# Fitting a nanobody to an acidic patch on a phosphopantetheine-binding protein

Carboxylates are costly to take out of water, so a binder that covers them generally has to offer hydrogen bonds or positive charge in return. That is the problem at this site, a patch of helix and loop rich in aspartate and glutamate on a phosphopantetheine-binding protein from Thermodesulfobacteriota.

Target: MDVFQGIRESLTEILDVDTEEITPETYLMRDLGAESIDQLELSVALNARFGIEINDDQLFLRTLRACLNEAAEHRGDAAVHLGERFPFLGRDRIGEVLATLDGGPVLKVKDLVAYTSWRLGTGR

Starting nanobody: QVQLQESGGGLVQAGGSLRLSCAASGRTISDLAMGWFRQAPGKEREFVAAISISGSFTKYVDSVKGRFTISRDNSKNTVYLEMNSLKPEDTAVYYCGARERRSGTLDSLENYDYWGQGTQVTVSS

Predicted complex (target, then binder):
Amino acid sequence: MDVFQGIRESLTEILDVDTEEITPETYLMRDLGAESIDQLELSVALNARFGIEINDDQLFLRTLRACLNEAAEHRGDAAVHLGERFPFLGRDRIGEVLATLDGGPVLKVKDLVAYTSWRLGTGR
Amino acid sequence: QVQLQESGGGLVQAGGSLRLSCAASGRTISDLAMGWFRQAPGKEREFVAAISISGSFTKYVDSVKGRFTISRDNSKNTVYLEMNSLKPEDTAVYYCGARERRSGTLDSLENYDYWGQGTQVTVSS
């Protein structure tokens, strides 16, 4: 099963959007307007489709701002803190996240793919 | 609550180029998906191009792919349609639309909440 394809199918069904609108670079909130109920439905769908238990705080980057505040409070490196909290994000993606925070919620479809692939690889 | 004003239309010879602008006022377009539609005499308004809120996705009707480019500049609160290699079949009134909703397809006019008054493009042979 192609992870990206499975996520795209789930998002299309949950959000009633054109499949073409779902690319790795598509923003879940900024582009598609996903709300908390949509995120819950997606979490359930990914659990059912891929057989993985979902940590919503990680999958949806919900603790991102808290993580950055902790880094600043302890005078730590923001990128290091993000990498520890969100191990599925690569170095380049973390850099992109830090560079685009001012544009609103940063979660992209490729982050959902990365999380899901990471969980599948850890046997969870 | 957003007003849209198209400009840049006019008469051009086949093979020529035009750049349409859609200036928004009343609110920022930074959280709106934007689209261009056109209506030729005696025809229904048809989809031309659309761009997502972030600009991460664009879509075009097949007849304009490779010739037209949609773009947005949120700092100027403006959306553009660059039209190259124009054909007489491109003759129409071009309308800018804005979509506040985040569901539904970008190529369906019923999913757009705000419209401009249109600008005429006439391509002579």
């Amino acid at each position: 099963m192609d992870v990206f394809q499975g996520i795209r199918e789930s998002l299309t069904e949950i959000l009633d959007v054109d499949t073409e609108e779902i690319t790795p670079e598509t923003y879940l909130m900024r582009d598609l307007g996903a709300e908390s109920i949509d995120q819950l439905e997606l979490s359930v769908a990914l659990n059912a489709r891929f057989g993985i238990e979902i940590n919503d705080d990680q999958l949806f980057l919900r603790t991102l701002r808290a993580c950055l505040n902790e880094a600043a409070e302890h005078r730590g490196d923001a990128a290091v803190h993000l990498g520890e909290r969100f191990p599925f994000l690569g170095r380049d993606r973390i850099g992109e996240v830090l560079a685009t925070l001012d544009g609103g919620p940063v979660l992209k479809v490729k982050d959902l793919v990365a999380y899901t692939s990471w969980r599948l690889g850890t046997g969870r | 609550q957003v007003q849209l004003q198209e400009s840049g239309g006019g008469l051009v010879q086949a093979g020529g180029s035009l750049r349409l602008s859609c200036a928004a006022s009343g609110r920022t377009i930074s959280d709106l998906a934007m689209g261009w539609f056109r209506q030729a005499p005696g025809k229904e308004r048809e989809f031309v191009a659309a761009i997502s809120i972030s600009g991460s996705f664009t879509k075009y009707v097949d007849s304009v792919k490779g010739r037209f480019t949609i773009s947005r500049d949120n700092s100027k609160n403006t959306v553009y349609l660059e039209m190259n290699s124009l054909k007489p079949e491109d003759t129409a009134v071009y309308y800018c639309g804005a979509r506040e909703r985040r569901s539904g397809t970008l190529d369906s006019l019923e999913n757009y909440d705000y419209w401009g008054q249109g600008t005429q493009v006439t391509v002579s042979s």

Every structure and every verdict on binding here is computed, not measured. Numbering is sequential along each chain and follows no antibody scheme. Residues belong to the nanobody unless marked as the target's.

## Round 1: K59A

K59, in CDR2, forms salt bridges with target D18 and E20. With alanine there, the design ranks far worse than the start, and no reliable complex emerges. The likely cost is the loss of a positive partner for two carboxylates.

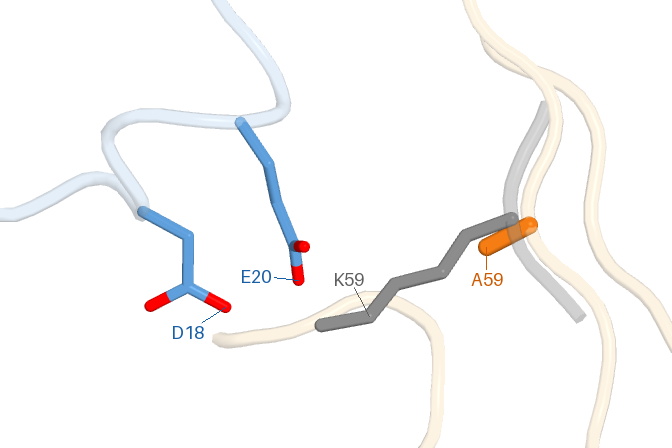
K59A beside target D18 and E20, with the old side chain gray, the new one orange and target residues blue. Only one of the repeated predictions is pictured each time, with dashes for its possible hydrogen bonds; the discussion ignores those that don't recur across predictions.

## Round 2: L106I

L106, in CDR3, rests against target E21, a helix residue. The calculation favors isoleucine, and this variant becomes the current lead. I106 keeps the packing and adds a hydrogen bond from its backbone to target E21. Branching closer to the main chain may help position the loop.

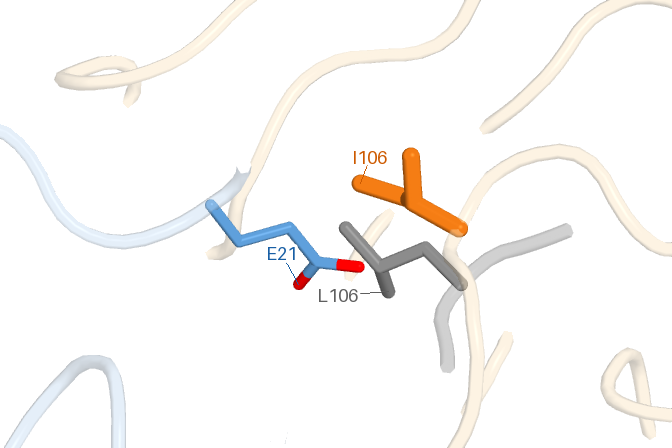
L106I next to target E21.

## Round 3: I106R

Arginine replaces the isoleucine that packs and hydrogen-bonds with target E21. The result ranks far worse, with no trustworthy pose. Although the charge suits a glutamate, a long, flexible side chain probably fits this spot poorly.

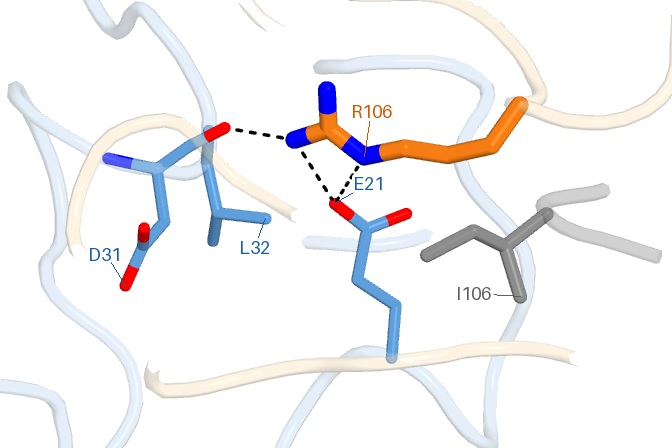
I106R with target E21, D31 and L32.

## Round 4: R102M

In the current lead, R102 of CDR3 lies against target G33. Methionine is strongly disfavored, and the nanobody cannot be placed with confidence. Keeping a long side chain while dropping its charge may be a poor trade on an acidic surface, though the original contact does not explain so large a loss.

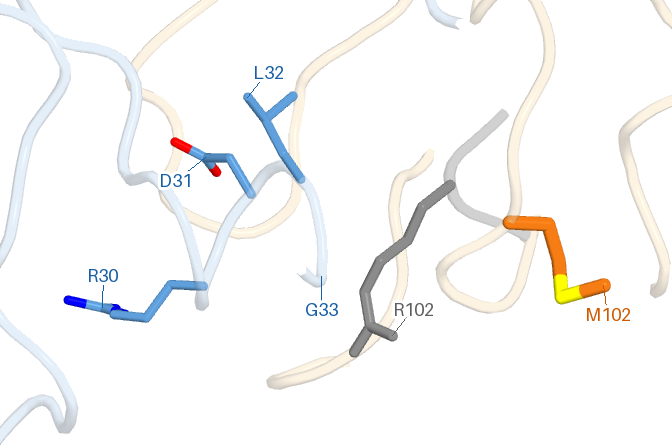
R102M with target R30, D31, L32 and G33.

## Round 5: S56R, R102I and S103Y

S56, in CDR2, touches target E25 and hydrogen-bonds to target D31. In CDR3, R102 meets target G33, while S103 grazes target D16. Together the swaps rank far worse and give no dependable structure. Crowding from the two enlarged serine positions is plausible, but no single swap can be blamed.

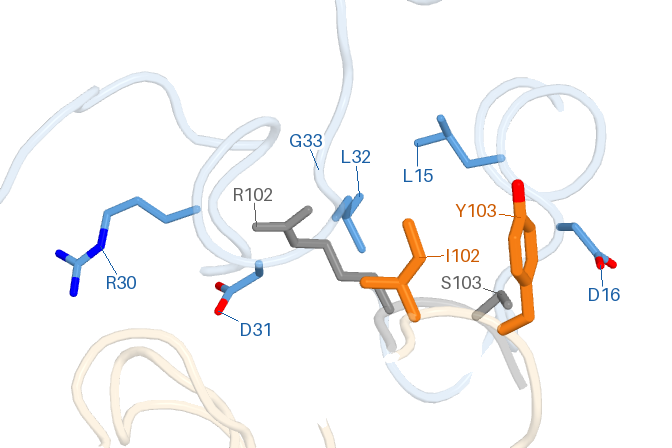
R102I and S103Y overlaid on the earlier pose, near target D16, L32 and G33.

## Round 6: S54T

S54, in CDR2, sits against target Y27 and hydrogen-bonds to target D31 through both backbone and side chain. Threonine ranks better and joins I106 in the current lead.

Both bonds survive, and packing now extends to target R30 and D31. The added methyl group probably fills spare room while the hydroxyl keeps its job. Elsewhere, R102 gains a hydrogen bond to the backbone of target D31.

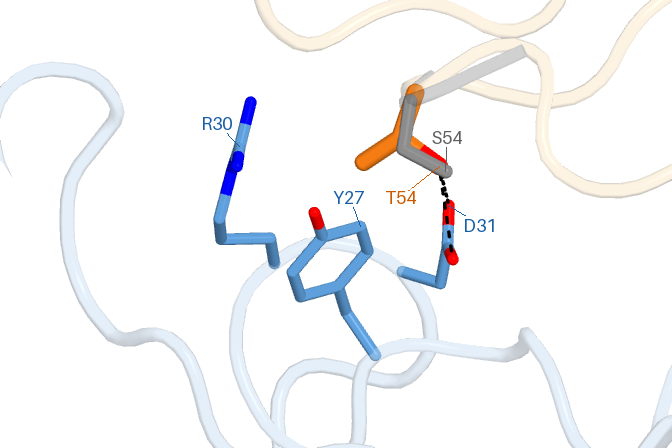
S54T among target Y27, R30 and D31.

## Round 7: R102A

Besides that new bond, R102 now contacts target L32 and G33. Trimming it to alanine is disfavored, so the current lead stands. A102 only brushes target V17, E21 and D31, suggesting that nothing here replaces the lost bond and packing.

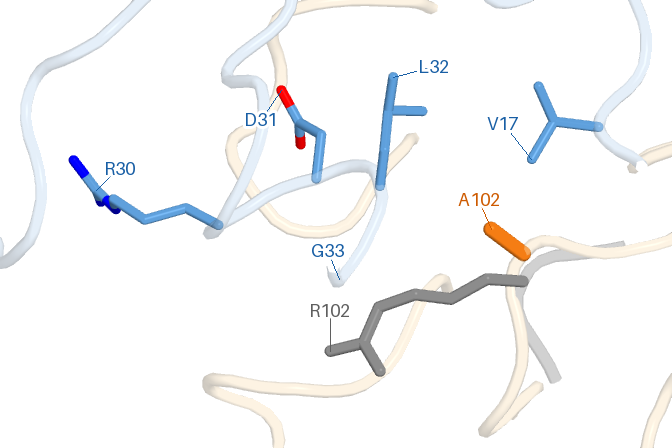
R102A with target V17, D31, L32 and G33.

## Round 8: S52V, I53A and R102A

In CDR2, S52 makes only glancing contact with target D31, as does I53 with target R30 and D31. R102 still bonds to the backbone of target D31 and lies against target L32 and G33. This combination ranks better, and all three swaps enter the current lead.

V52 now packs against target D31, A53 stays peripheral, and A102 settles against target L32. S103 also gains a hydrogen bond to target D16. Since R102A alone is disfavored, one or both CDR2 swaps apparently compensate, perhaps by letting the loops seat differently. Their shares cannot be separated.

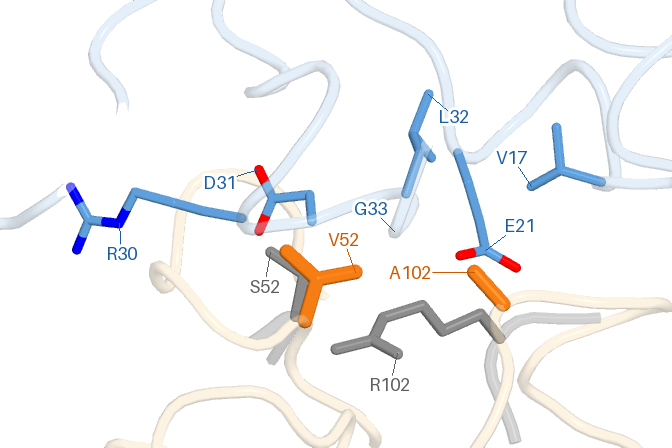
R102A and S52V near target V17, E21, D31 and L32.

## Round 9: S56P, K59R and I106V

S56 contacts target E25 and D31. At this stage K59 bridges only to target E20, and I106 touches target E21 without its earlier hydrogen bond. The calculation heavily disfavors the trio and finds no convincing pose. Proline removes a hydroxyl and restricts the backbone, which could be enough, but the two conservative swaps may also contribute.

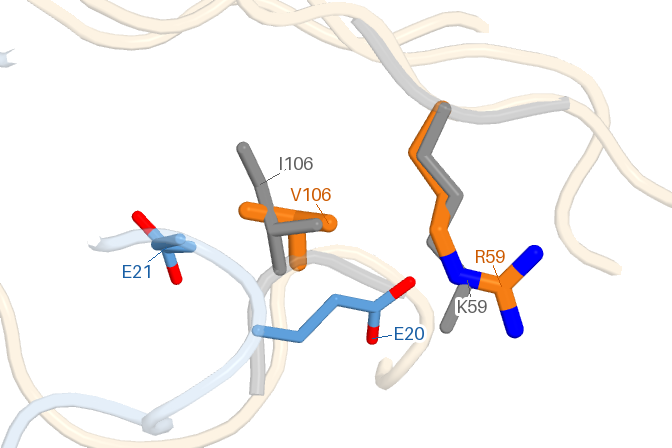
K59R and I106V overlaid on the earlier pose, with target E20 and E21.

## Round 10: G104F

G104, in CDR3, shares a main-chain hydrogen bond with target D16, a loop residue. Phenylalanine ranks far worse, leaving the binding mode uncertain. Such a close approach between backbones may depend on glycine's small size or conformational freedom.

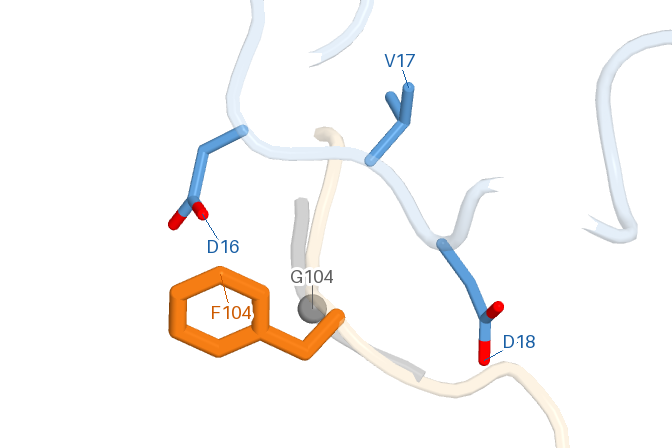
G104F beside target D16, V17 and D18.

## Round 11: T54R, F57W and G104K

T54 bonds twice to target D31, F57 of CDR2 covers target E20 and E21, and G104 pairs with the backbone of target D16. The variant is strongly disfavored, and no credible complex is predicted. All three side chains grow, so crowding may outweigh any attraction from the two new positive charges.

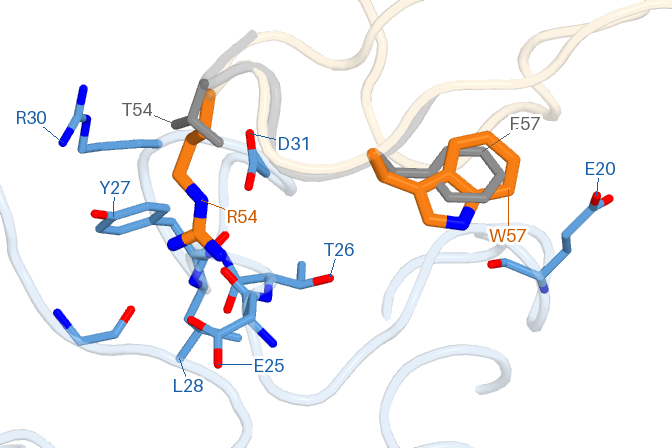
T54R and F57W overlaid on the earlier pose, near target E20, Y27, R30 and D31.

## Round 12: S56P, F57G and I106L

S56 hydrogen-bonds to target D31, F57 lies across target E20 and E21, and I106 also meets target E21. This set ranks far below the current lead and has no reliable pose. Losing a hydroxyl and an aromatic ring while undoing round 2 offers several possible causes.

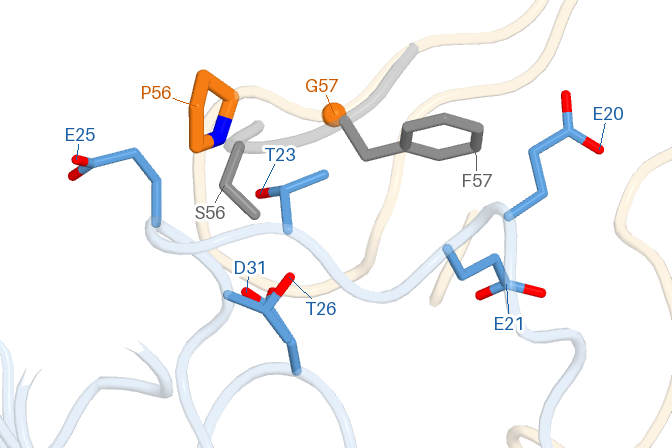
S56P and F57G overlaid on the earlier pose, near target E20, E21, E25 and D31.

## Round 13: I106R

The swap from round 3 returns in the updated background, where I106 rests on target E21. It ranks far worse.

This time there is a pose to inspect, and it has shifted. R106 packs and forms a salt bridge with target E21, and bonds to the backbone of target D31. K59 regains its bridge to target D18, while G104 and T105 gain main-chain bonds to target L15 and D16, respectively. In CDR2, however, V52 loses its packing on target D31, T54 its backbone bond to that residue, and S56 its packing on target E25. The new polar contacts apparently cannot pay for unseating CDR2.

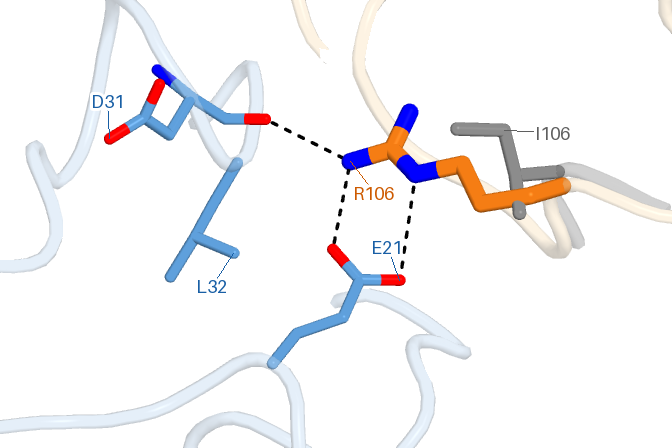
I106R with target E21, D31 and L32, the old binder overlaid on the new pose.

## Round 14: S103P

S103 hydrogen-bonds to target D16. Proline is disfavored by a wide margin, and the placement becomes unreliable. It removes the hydroxyl and may also distort the backbone next to G104.

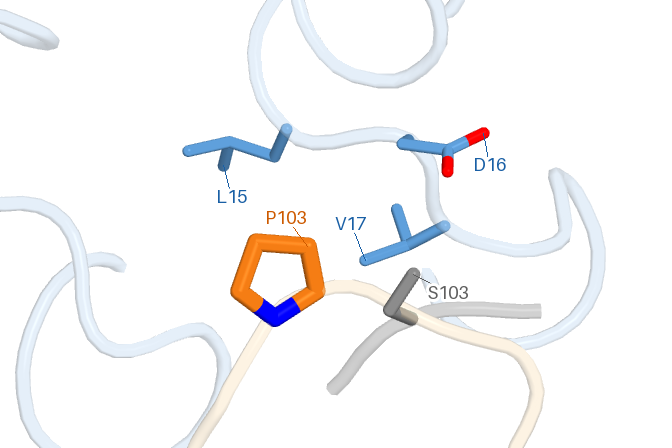
S103P beside target L15, D16 and V17.

## Round 15: V52L, A102I and I106F

V52, A102 and I106 sit against target D31, L32 and E21, respectively. Enlarging all three ranks far worse, with no well-defined complex. At least one of these spots probably lacks room for more hydrophobic bulk.

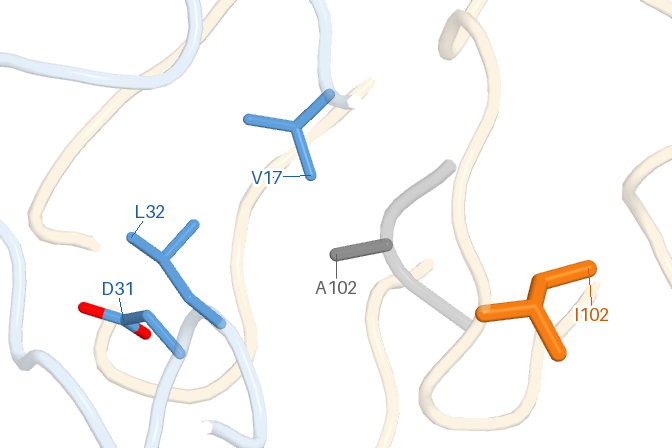
A102I with target V17, D31 and L32.

## Round 16: T105N

T105, in CDR3, leans on target D18. Asparagine leaves the ranking essentially unchanged, and the current lead keeps threonine. N105 only skims target D18 and E21, so this side-chain contact seems to matter little.

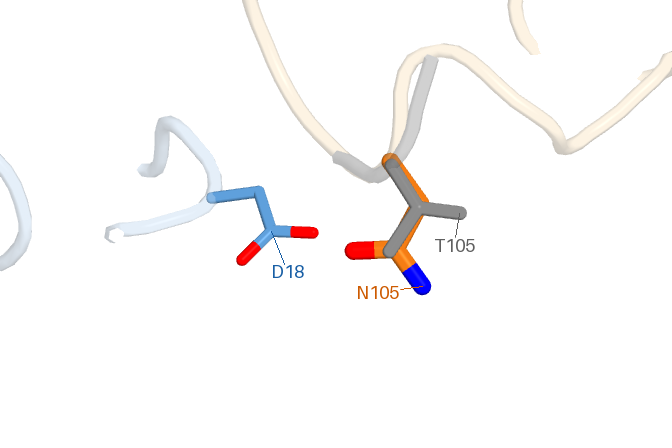
T105N next to target D18.

## What this target wants from a binder

The best design overall carries S52V, I53A, S54T, R102A and L106I. It ranks far better than the start, and its interface is predicted with confidence.

Final nanobody: QVQLQESGGGLVQAGGSLRLSCAASGRTISDLAMGWFRQAPGKEREFVAAIVATGSFTKYVDSVKGRFTISRDNSKNTVYLEMNSLKPEDTAVYYCGARERASGTIDSLENYDYWGQGTQVTVSS

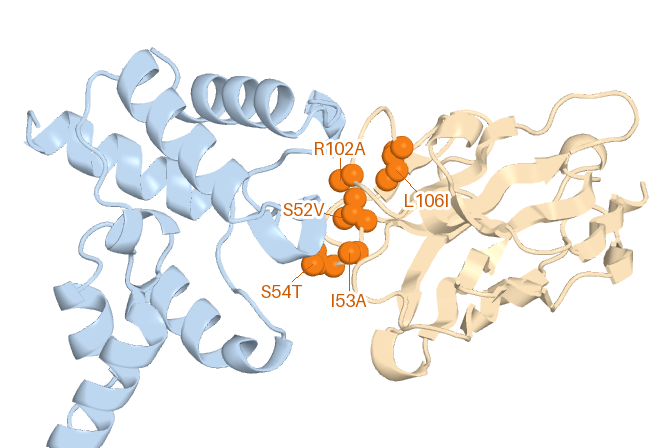
The whole final complex, with the target pale blue, the nanobody pale orange and side chains that differ from the start as orange spheres.

The predictions favor small hydrogen-bonding residues at two target aspartates. T54 and S56 supply hydroxyls to target D31, while S103 and the backbone of G104 engage target D16. Around them sits closely fitted nonpolar packing: V52 on target D31, F57 on target E20 and E21, and I106 on target E21. A102 meets target L32, but is favored only alongside the swaps at 52 and 53. Position 105 looks more forgiving.

Positive charge appears useful in specific places: K59 pairs with target E20 and, in the final model, the untested R99 of CDR3 pairs with target E21. The predictions argue against alanine at 59, arginine at 106, methionine at 102, proline at 103, bulk at 104, and enlarging several contact residues at once. Even on this acidic surface, they favor a close fit over extra positive charge.